The target is the molybdopterin synthase sulfur carrier subunit from Nitrosomonadales: MQIKILYFGRPSENLKLSDEMVEVPSDISTLSELLAWLRLRGDNWAQELTEARVRCAINQEFSAWTAEIRDKDEVALFSPISGG

The starting design is a 94-residue minibinder: SRIERIARKVLRYVRRKYGEKAVKYFDFALVIEEGLGKLEELAEEEIGDEEVDEITDEELEEIFQRFLREALKQKGEKQRWARRLYRVVERARQ

Computed backbone of the complex, before any changes:
């Protein structure tokens, strides 16, 4: 399955990446599983991409981490401004 | 900081007036392409040195609507996401 991942805010800055096209393993089907897979890339990925700190959207629709991803989806990952 | 307090007040107003979905899109709009800085600029224009506690719903609405209007004039991701926010706001008015 091939998807586009867009990074905004702190994830984009700290991972030094605005977007990428990825081939996702066939046994990954949810946003939670996708996030866990991305976290395996390295320590900085694991530090930045946590379900507690990051929010997600599929095709510009905000989504739960249990939501299913499909071929050609556009997945946005970002840290909200929400107040301290 | 003053801008963070103003932003939270605008967010609470948007939730109250337009609903949780609008808040999520607005919160995201503040993240992308220096959105919080733009909000600060618009707040300064609308309310100047007014105390945060004294900001009226009319001023909050004007700040929010100007923010959305300006975002809709942009290009790229900022505009794409602003259009989603606009649609949610307009449906909430109905």
């Amino acid at each position: 399955m091939q998807i586009k991942i867009l990074y905004f805010g702190r994830p984009s800055e700290n991972l030094k990446l605005s977007d990428e096209m990825v081939e996702v393993p066939s046994d990954i089907s949810t946003l939670s599983e996708l996030l866990a897979w991305l976290r395996l890339r390295g320590d900085n990925w694991a530090q930045e991409l946590t379900e507690a700190r990051v929010r997600c959207a599929i095709n510009q629709e905000f989504s739960a981490w249990t939501a299913e991803i499909r071929d050609k989806d556009e997945v946005a990952l970002f840290s909200p401004i929400s107040g301290g | 900081s003053r801008i963070e307090r103003i932003a939270r007040k605008v967010l609470r107003y948007v939730r109250r007036k337009y609903g949780e979905k609008a808040v999520k899109y607005f919160d995201f709009a503040l993240v992308i392409e220096e959105g919080l800085g733009k909000l600060e600029e618009l707040a300064e224009e609308e309310i100047g040195d007014e105390e945060v506690d004294e900001i009226t719903d009319e001023e909050l609405e004007e700040i929010f609507q100007r923010f959305l209007r300006e975002a809709l004039k942009q290009k790229g991701e900022k505009q794409r996401w602003a259009r989603r926010l606009y649609r949610v706001v307009e449906r909430a008015r109905q």

The site centres on target strands that carry hydrophobic Leu6, Phe8 and Phe78 along with charged Arg55 and Glu74. One target loop contributes Gln60, Glu61 and Phe62, and the C-terminal tail contributes Ser79, Pro80, Ile81 and Ser82. The binder meets this surface mainly with its second and fifth helices. All structures and binding outcomes here are computed, not measured. Each mutant is made from, and compared with, the current lead, which is the best design so far and initially the starting design.

With Leu30Phe, is binding to the target tightened or loosened? Loosened, the prediction suggests. Leu30, on binder helix 2, only grazes target Ile81. With phenylalanine there, the binder cannot be placed reliably, so there are no new contacts to inspect. A larger, rigid ring may fit poorly beside the target's tail. Leu30 stays.

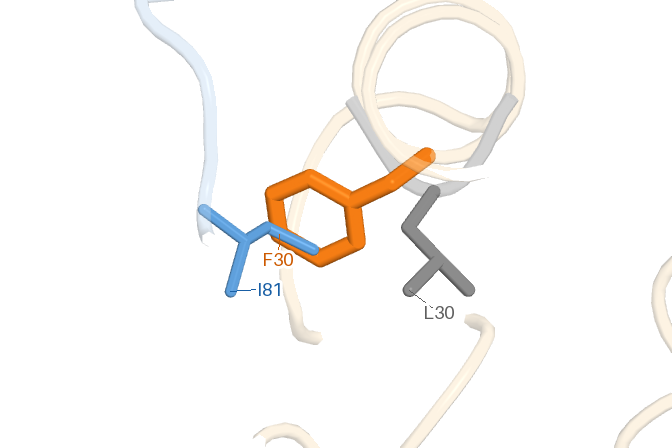
Leu30Phe is shown near target Ile81, with the old side chain in gray, the new one in orange and the target in blue. Only one of the repeated predictions is pictured each time, with dashes for its possible hydrogen bonds; the discussion ignores those that don't recur across predictions.

Does Arg84Leu improve recognition of the target? No, predicted recognition worsens. Arg84, on binder helix 5, lies against target Gln60 and forms a salt bridge with Glu61. The mutant has no dependable modelled position, but leucine is shorter and uncharged, so losing the salt bridge is a likely cost. The arginine is kept.

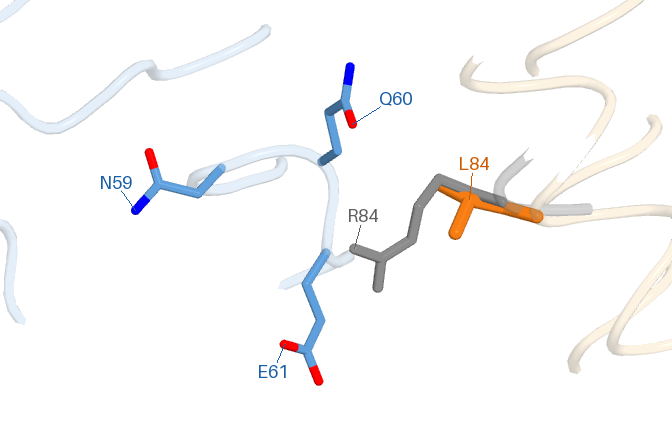
Arg84Leu is shown with target Asn59, Gln60 and Glu61.

Is the Arg91Glu mutant a stronger or weaker binder than the current lead? Neither; it is predicted to be about on par. Position 91 lies farther along binder helix 5, and neither side chain makes a lasting contact with the target. That probably explains why even a charge reversal matters so little. The current lead is unchanged.

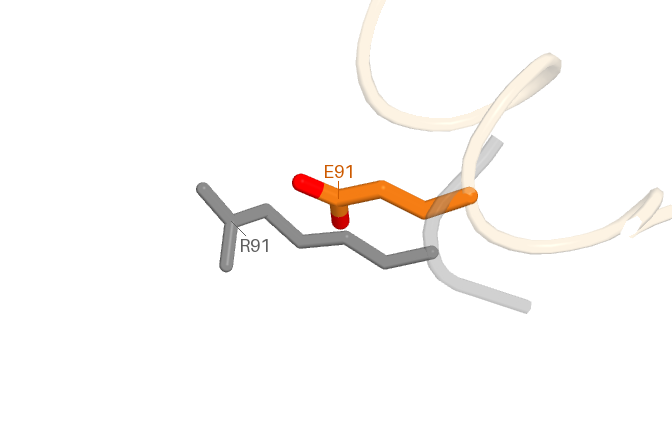
Arg91Glu is shown with no target residue close enough to draw.

Is Leu30His beneficial, detrimental or neutral? Detrimental to computed binding. Histidine replaces the leucine that brushes target Ile81, and no trustworthy arrangement of the complex emerges. A polar ring and a nonpolar ring have now both fared worse here, which suggests that leucine's shape matters despite its light contact. Leucine remains.

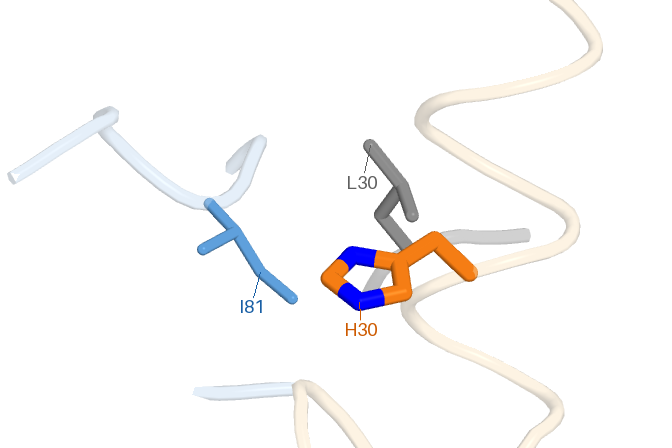
Leu30His is shown beside target Ile81.

Does Glu77Leu tighten or loosen binding? It is predicted to loosen it. Glu77, on binder helix 5, rests against target Phe8 and sits near the like charge of target Glu74. On paper, leucine would remove a repulsion and suit the aromatic ring. The mutant's placement is uncertain, however, and the original contacts do not explain the loss. Glu77 is retained.

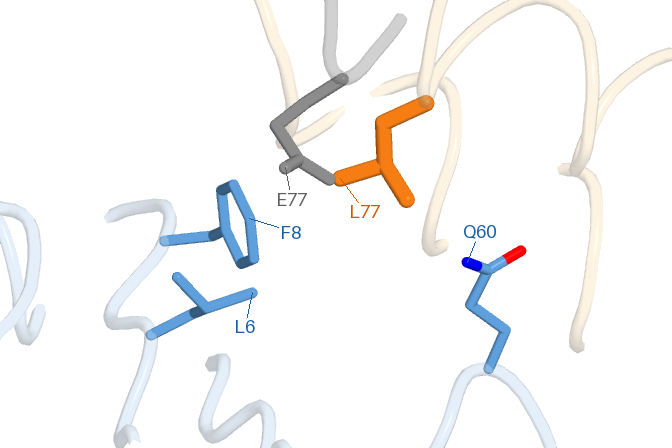
Glu77Leu is shown with target Leu6, Phe8 and Gln60.

Does Val31Asn confer better recognition of the target? Yes, modelled recognition improves. Val31, on binder helix 2, touches target Phe8, Pro80 and Ile81, whereas asparagine keeps only Pro80. Elsewhere, binder Glu77 gains contact with target Leu6, while binder Asp27 loses its packing against Pro80 and its hydrogen bonds to the backbone of Ile81 and Ser82. A polar amide may suit the nearby loop backbone better than valine does, but these contacts do not account for the gain. The mutant becomes the current lead.

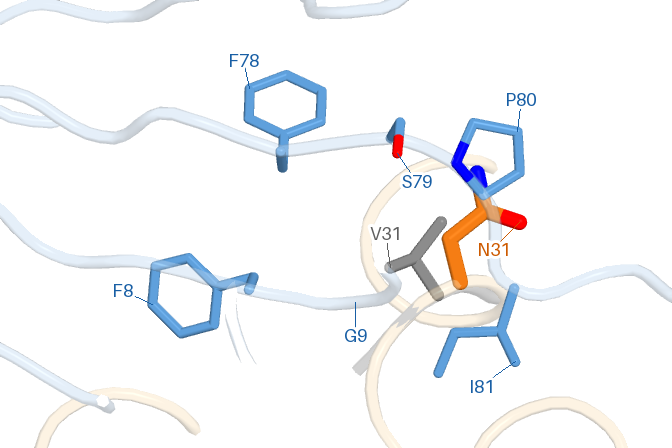
Val31Asn is shown with target Phe8, Gly9 and Phe78 through Ile81.

Is the Tyr25His mutant stronger or weaker than the current lead? Much weaker, by prediction. Tyr25, on binder helix 2, hydrogen-bonds to the backbone of target Gln60 and leans on Phe62. The histidine mutant yields no reliable bound structure. Its smaller ring plausibly lacks the reach to do both jobs, and the mutation is dropped.

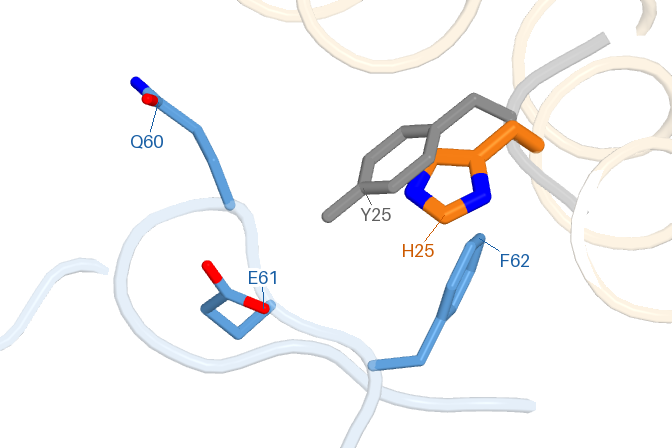
Tyr25His is shown with target Gln60, Glu61 and Phe62.

Which label fits Tyr25Ile: beneficial, detrimental or neutral? Strongly detrimental to predicted binding. Again the binder's position is unresolved. Isoleucine has neither an aromatic ring for target Phe62 nor a hydroxyl for the Gln60 backbone, so hydrophobicity alone seems insufficient here. Tyr25 stays.

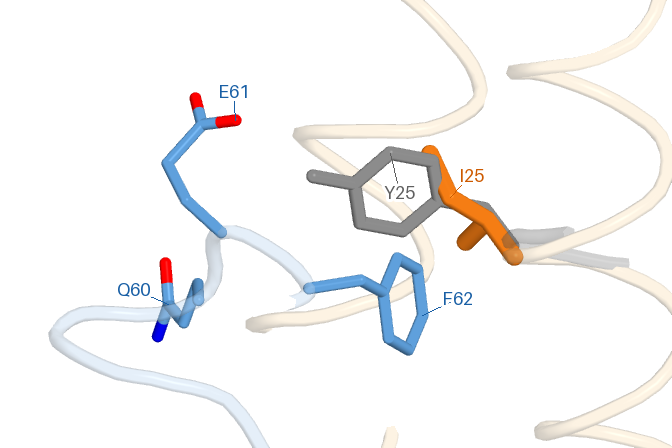
Tyr25Ile is laid onto the earlier design's pose, with target Gln60, Glu61 and Phe62.

With Phe28Leu, is binding tightened or loosened? Tightened, as modelled. Position 28, on binder helix 2, sits among target Phe8, Phe62 and Phe78, and leucine touches the same rings that phenylalanine does. The binder shifts, and its Asp27 now lies against target Pro80 and Ile81 and recovers the hydrogen bond to the Ile81 backbone. Binder Glu77 leaves target Leu6, and binder Trp81 leaves target Phe62. The smaller side chain may let the helix settle more comfortably into the aromatic patch. Leu28 joins Asn31 in the current lead.

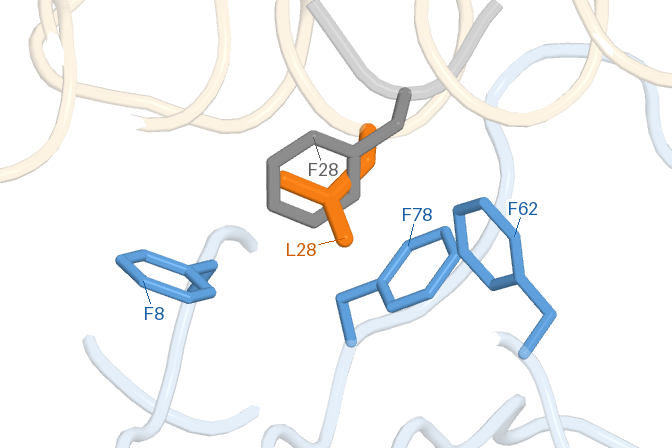
Phe28Leu is shown among target Phe8, Phe62 and Phe78.

Does Lys24Asp improve recognition of the target? Yes, recognition is predicted to improve. Lys24, on binder helix 2, lies against target Phe62. Aspartate preserves that contact and adds a salt bridge to target Arg55, so trading a positive charge for a complementary negative one is the likely benefit. Binder Asp27 also reaches target Phe78, and binder Trp81 reaches target Phe8. Asp24 is carried forward.

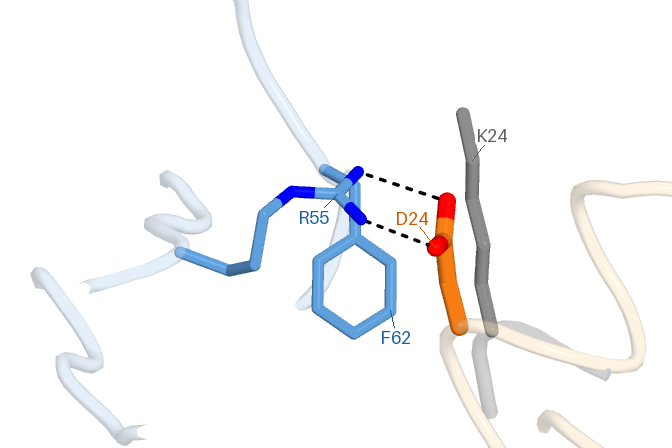
Lys24Asp is shown with target Arg55 and Phe62.

Is the Val23Glu mutant a stronger or weaker binder than the current lead? Stronger, in the computed comparison. Val23, on binder helix 2, has no consistent contact with the target, and glutamate only skims target Ser82. So faint a contact does not explain the gain. Glutamate generally favors helices and tolerates solvent better than valine, which may contribute. Glu23 enters the current lead.

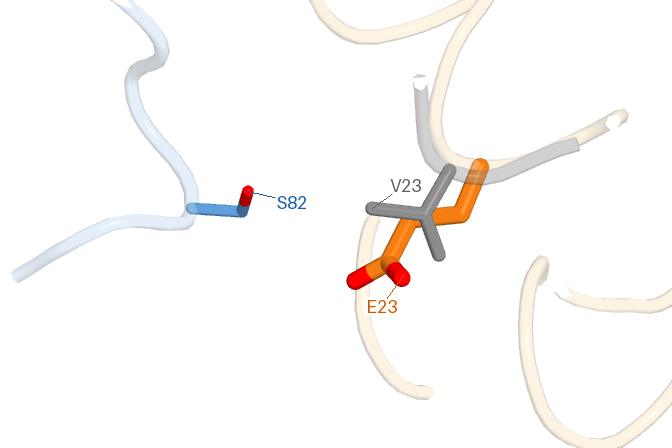
Val23Glu is shown near target Ser82.

Is Leu11Lys best called beneficial, detrimental or neutral? Detrimental, with a large predicted loss. Leu11 reaches from binder helix 1 to nestle against target Ile81 and Ser82. Lysine instead hydrogen-bonds to the Ile81 backbone, and binder Arg8 picks up target Gly83. Meanwhile binder Asp27 loses its packing against Ile81 and its hydrogen bonds to the backbone and side chain of Ser82. The new bond appears to be poor compensation for a disturbed grip on the tail. Leu11 is kept.

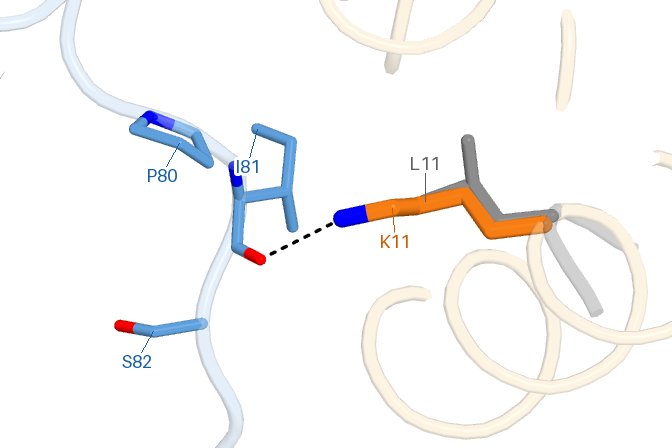
Leu11Lys is shown with target Pro80, Ile81 and Ser82.

When Tyr25Ile is made in the current lead, now carrying Glu23, Asp24 and Leu28, is binding tightened or loosened? Greatly loosened, the prediction says. This time the contacts can be read: isoleucine still touches target Phe62, but the hydrogen bond to the Gln60 backbone is gone. Binder Arg80 also loses its hydrogen bond to Gln60, and binder Trp81 trades target Phe8 and Ala76 for Phe62. Tyrosine thus seems to help position helix 5 as well as hold the target loop, and it is retained.

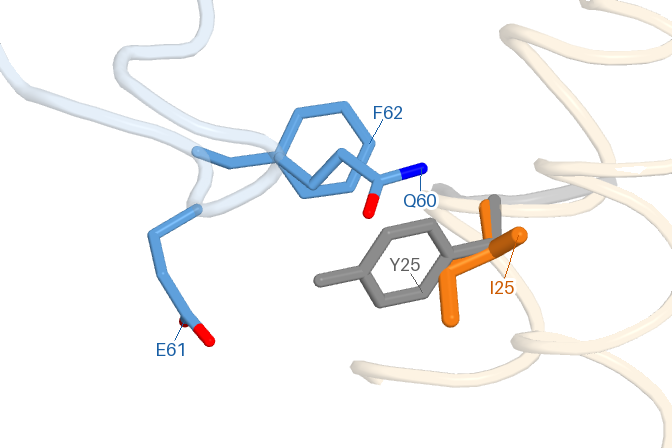
Tyr25Ile is shown beside target Gln60, Glu61 and Phe62.

Does Arg80Met confer improved recognition? No, computed recognition worsens sharply. Arg80, on binder helix 5, lies along target Gln60, hydrogen-bonds to it and forms a salt bridge with Glu74. Methionine makes only glancing contact with Gln60, and binder Trp81 exchanges target Phe8 for Phe62. Methionine offers length without a charge or a hydrogen-bond donor, so the missing polar interactions probably drive the loss. Arg80 stays.

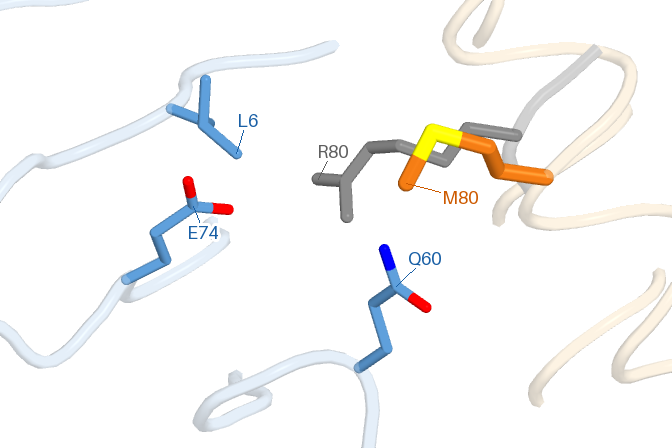
Arg80Met is shown with target Leu6, Gln60 and Glu74.

Is the Leu28Phe mutant stronger or weaker than the current lead? Far weaker, as modelled. The restored phenylalanine still meets target Phe8, Phe62 and Phe78. Binder Asp24 gains packing against target Arg55, as does binder Trp81 against Phe62. However, binder Asp27 loses target Phe78 and its hydrogen bond to the Ser82 backbone, and binder Asn31 loses target Phe8. The swap favors leucine in both directions, suggesting that the bulkier ring keeps its neighbors from seating well. Leu28 remains.

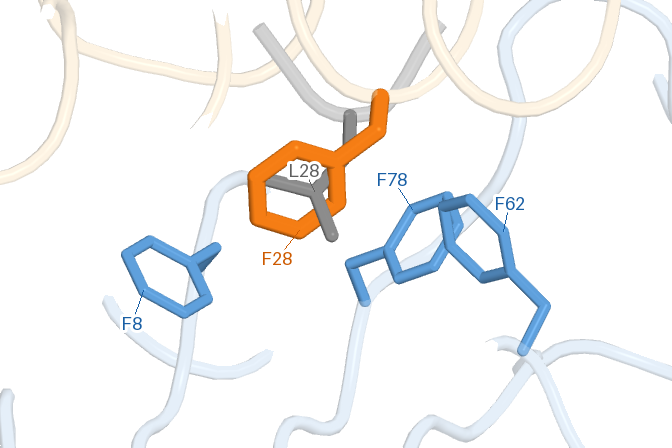
Leu28Phe is shown among target Phe8, Phe62 and Phe78.

Is Asn31Ser beneficial, detrimental or neutral? Neutral for predicted binding. In the current lead, binder Asn31 touches target Phe8, Gly9 and Phe78, hydrogen-bonds to the Ser79 backbone, and shares a backbone-to-backbone hydrogen bond with Gly9. Serine keeps the Gly9 bond and the Phe78 contact. Binder Glu77 gains target Leu6, while binder Leu30 loses Ile81 and binder Arg84 loses a hydrogen bond to the Gln60 backbone. The Gly9 bond needs no particular side chain, which may explain the tolerance. Asn31 is kept.

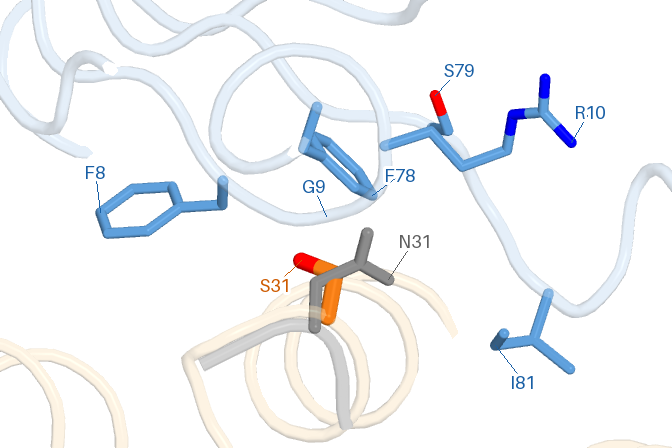
Asn31Ser is shown with target Phe8, Gly9, Arg10, Phe78, Ser79 and Ile81.

With Asn31Ala, is binding tightened or loosened? Seemingly neither, by prediction. Alanine touches target Phe8 and Phe78 and preserves the backbone bond with Gly9, while binder Asp27 gains packing against target Ser82. The Ser79 hydrogen bond disappears at no evident cost. Asparagine's earlier advantage may therefore owe more to removing the branched valine than to adding polarity, although valine is compared only in an earlier background. The current lead stands.

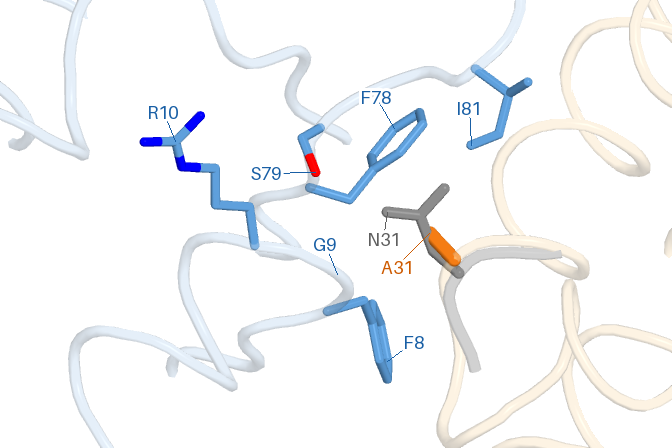
Asn31Ala is shown with target Phe8, Gly9, Arg10, Phe78, Ser79 and Ile81.

The best design overall is Val23Glu/Lys24Asp/Phe28Leu/Val31Asn, which has a confidently modelled interface and is predicted to bind far better than the start.

Its sequence is: SRIERIARKVLRYVRRKYGEKAEDYFDLALNIEEGLGKLEELAEEEIGDEEVDEITDEELEEIFQRFLREALKQKGEKQRWARRLYRVVERARQ

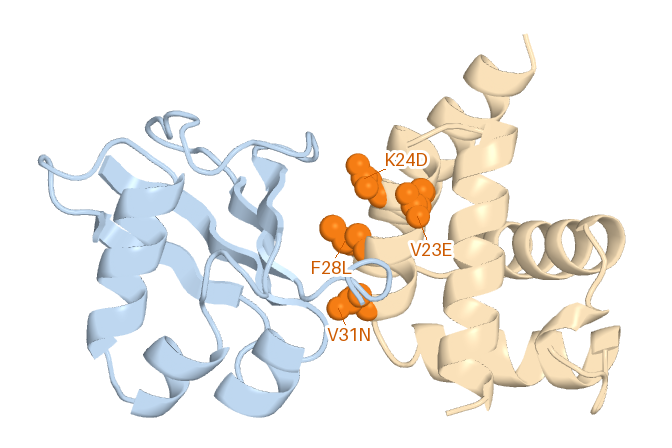
The whole final complex is shown with the target in pale blue, the binder in pale orange and the side chains that differ from the start as orange spheres.

The predictions favor a binder that covers target Phe8, Phe62 and Phe78 with modestly sized side chains and surrounds them with matched polar contacts. On binder helix 2, that means leucine at 28 and asparagine, serine or alanine at 31, where the backbone pairs with target Gly9. Position 25 calls for tyrosine, which spans target Phe62 and the Gln60 backbone, and position 24 for aspartate opposite target Arg55. Glutamate is favored at 23, for reasons the contacts leave unclear.

The target's tail is held by hydrogen bonds from binder Asp27, itself untested, and by binder leucines 11, 30 and 36 against Ile81. On helix 5, the predictions favor arginines at 80 and 84, which engage target Gln60 and pair with Glu74 and Glu61 respectively, beside the packing of binder Trp81. They argue against rings at 28 or 30, lysine at 11 or 24, histidine or isoleucine at 25, and hydrophobic replacements for the binder's Glu77, Arg80 or Arg84.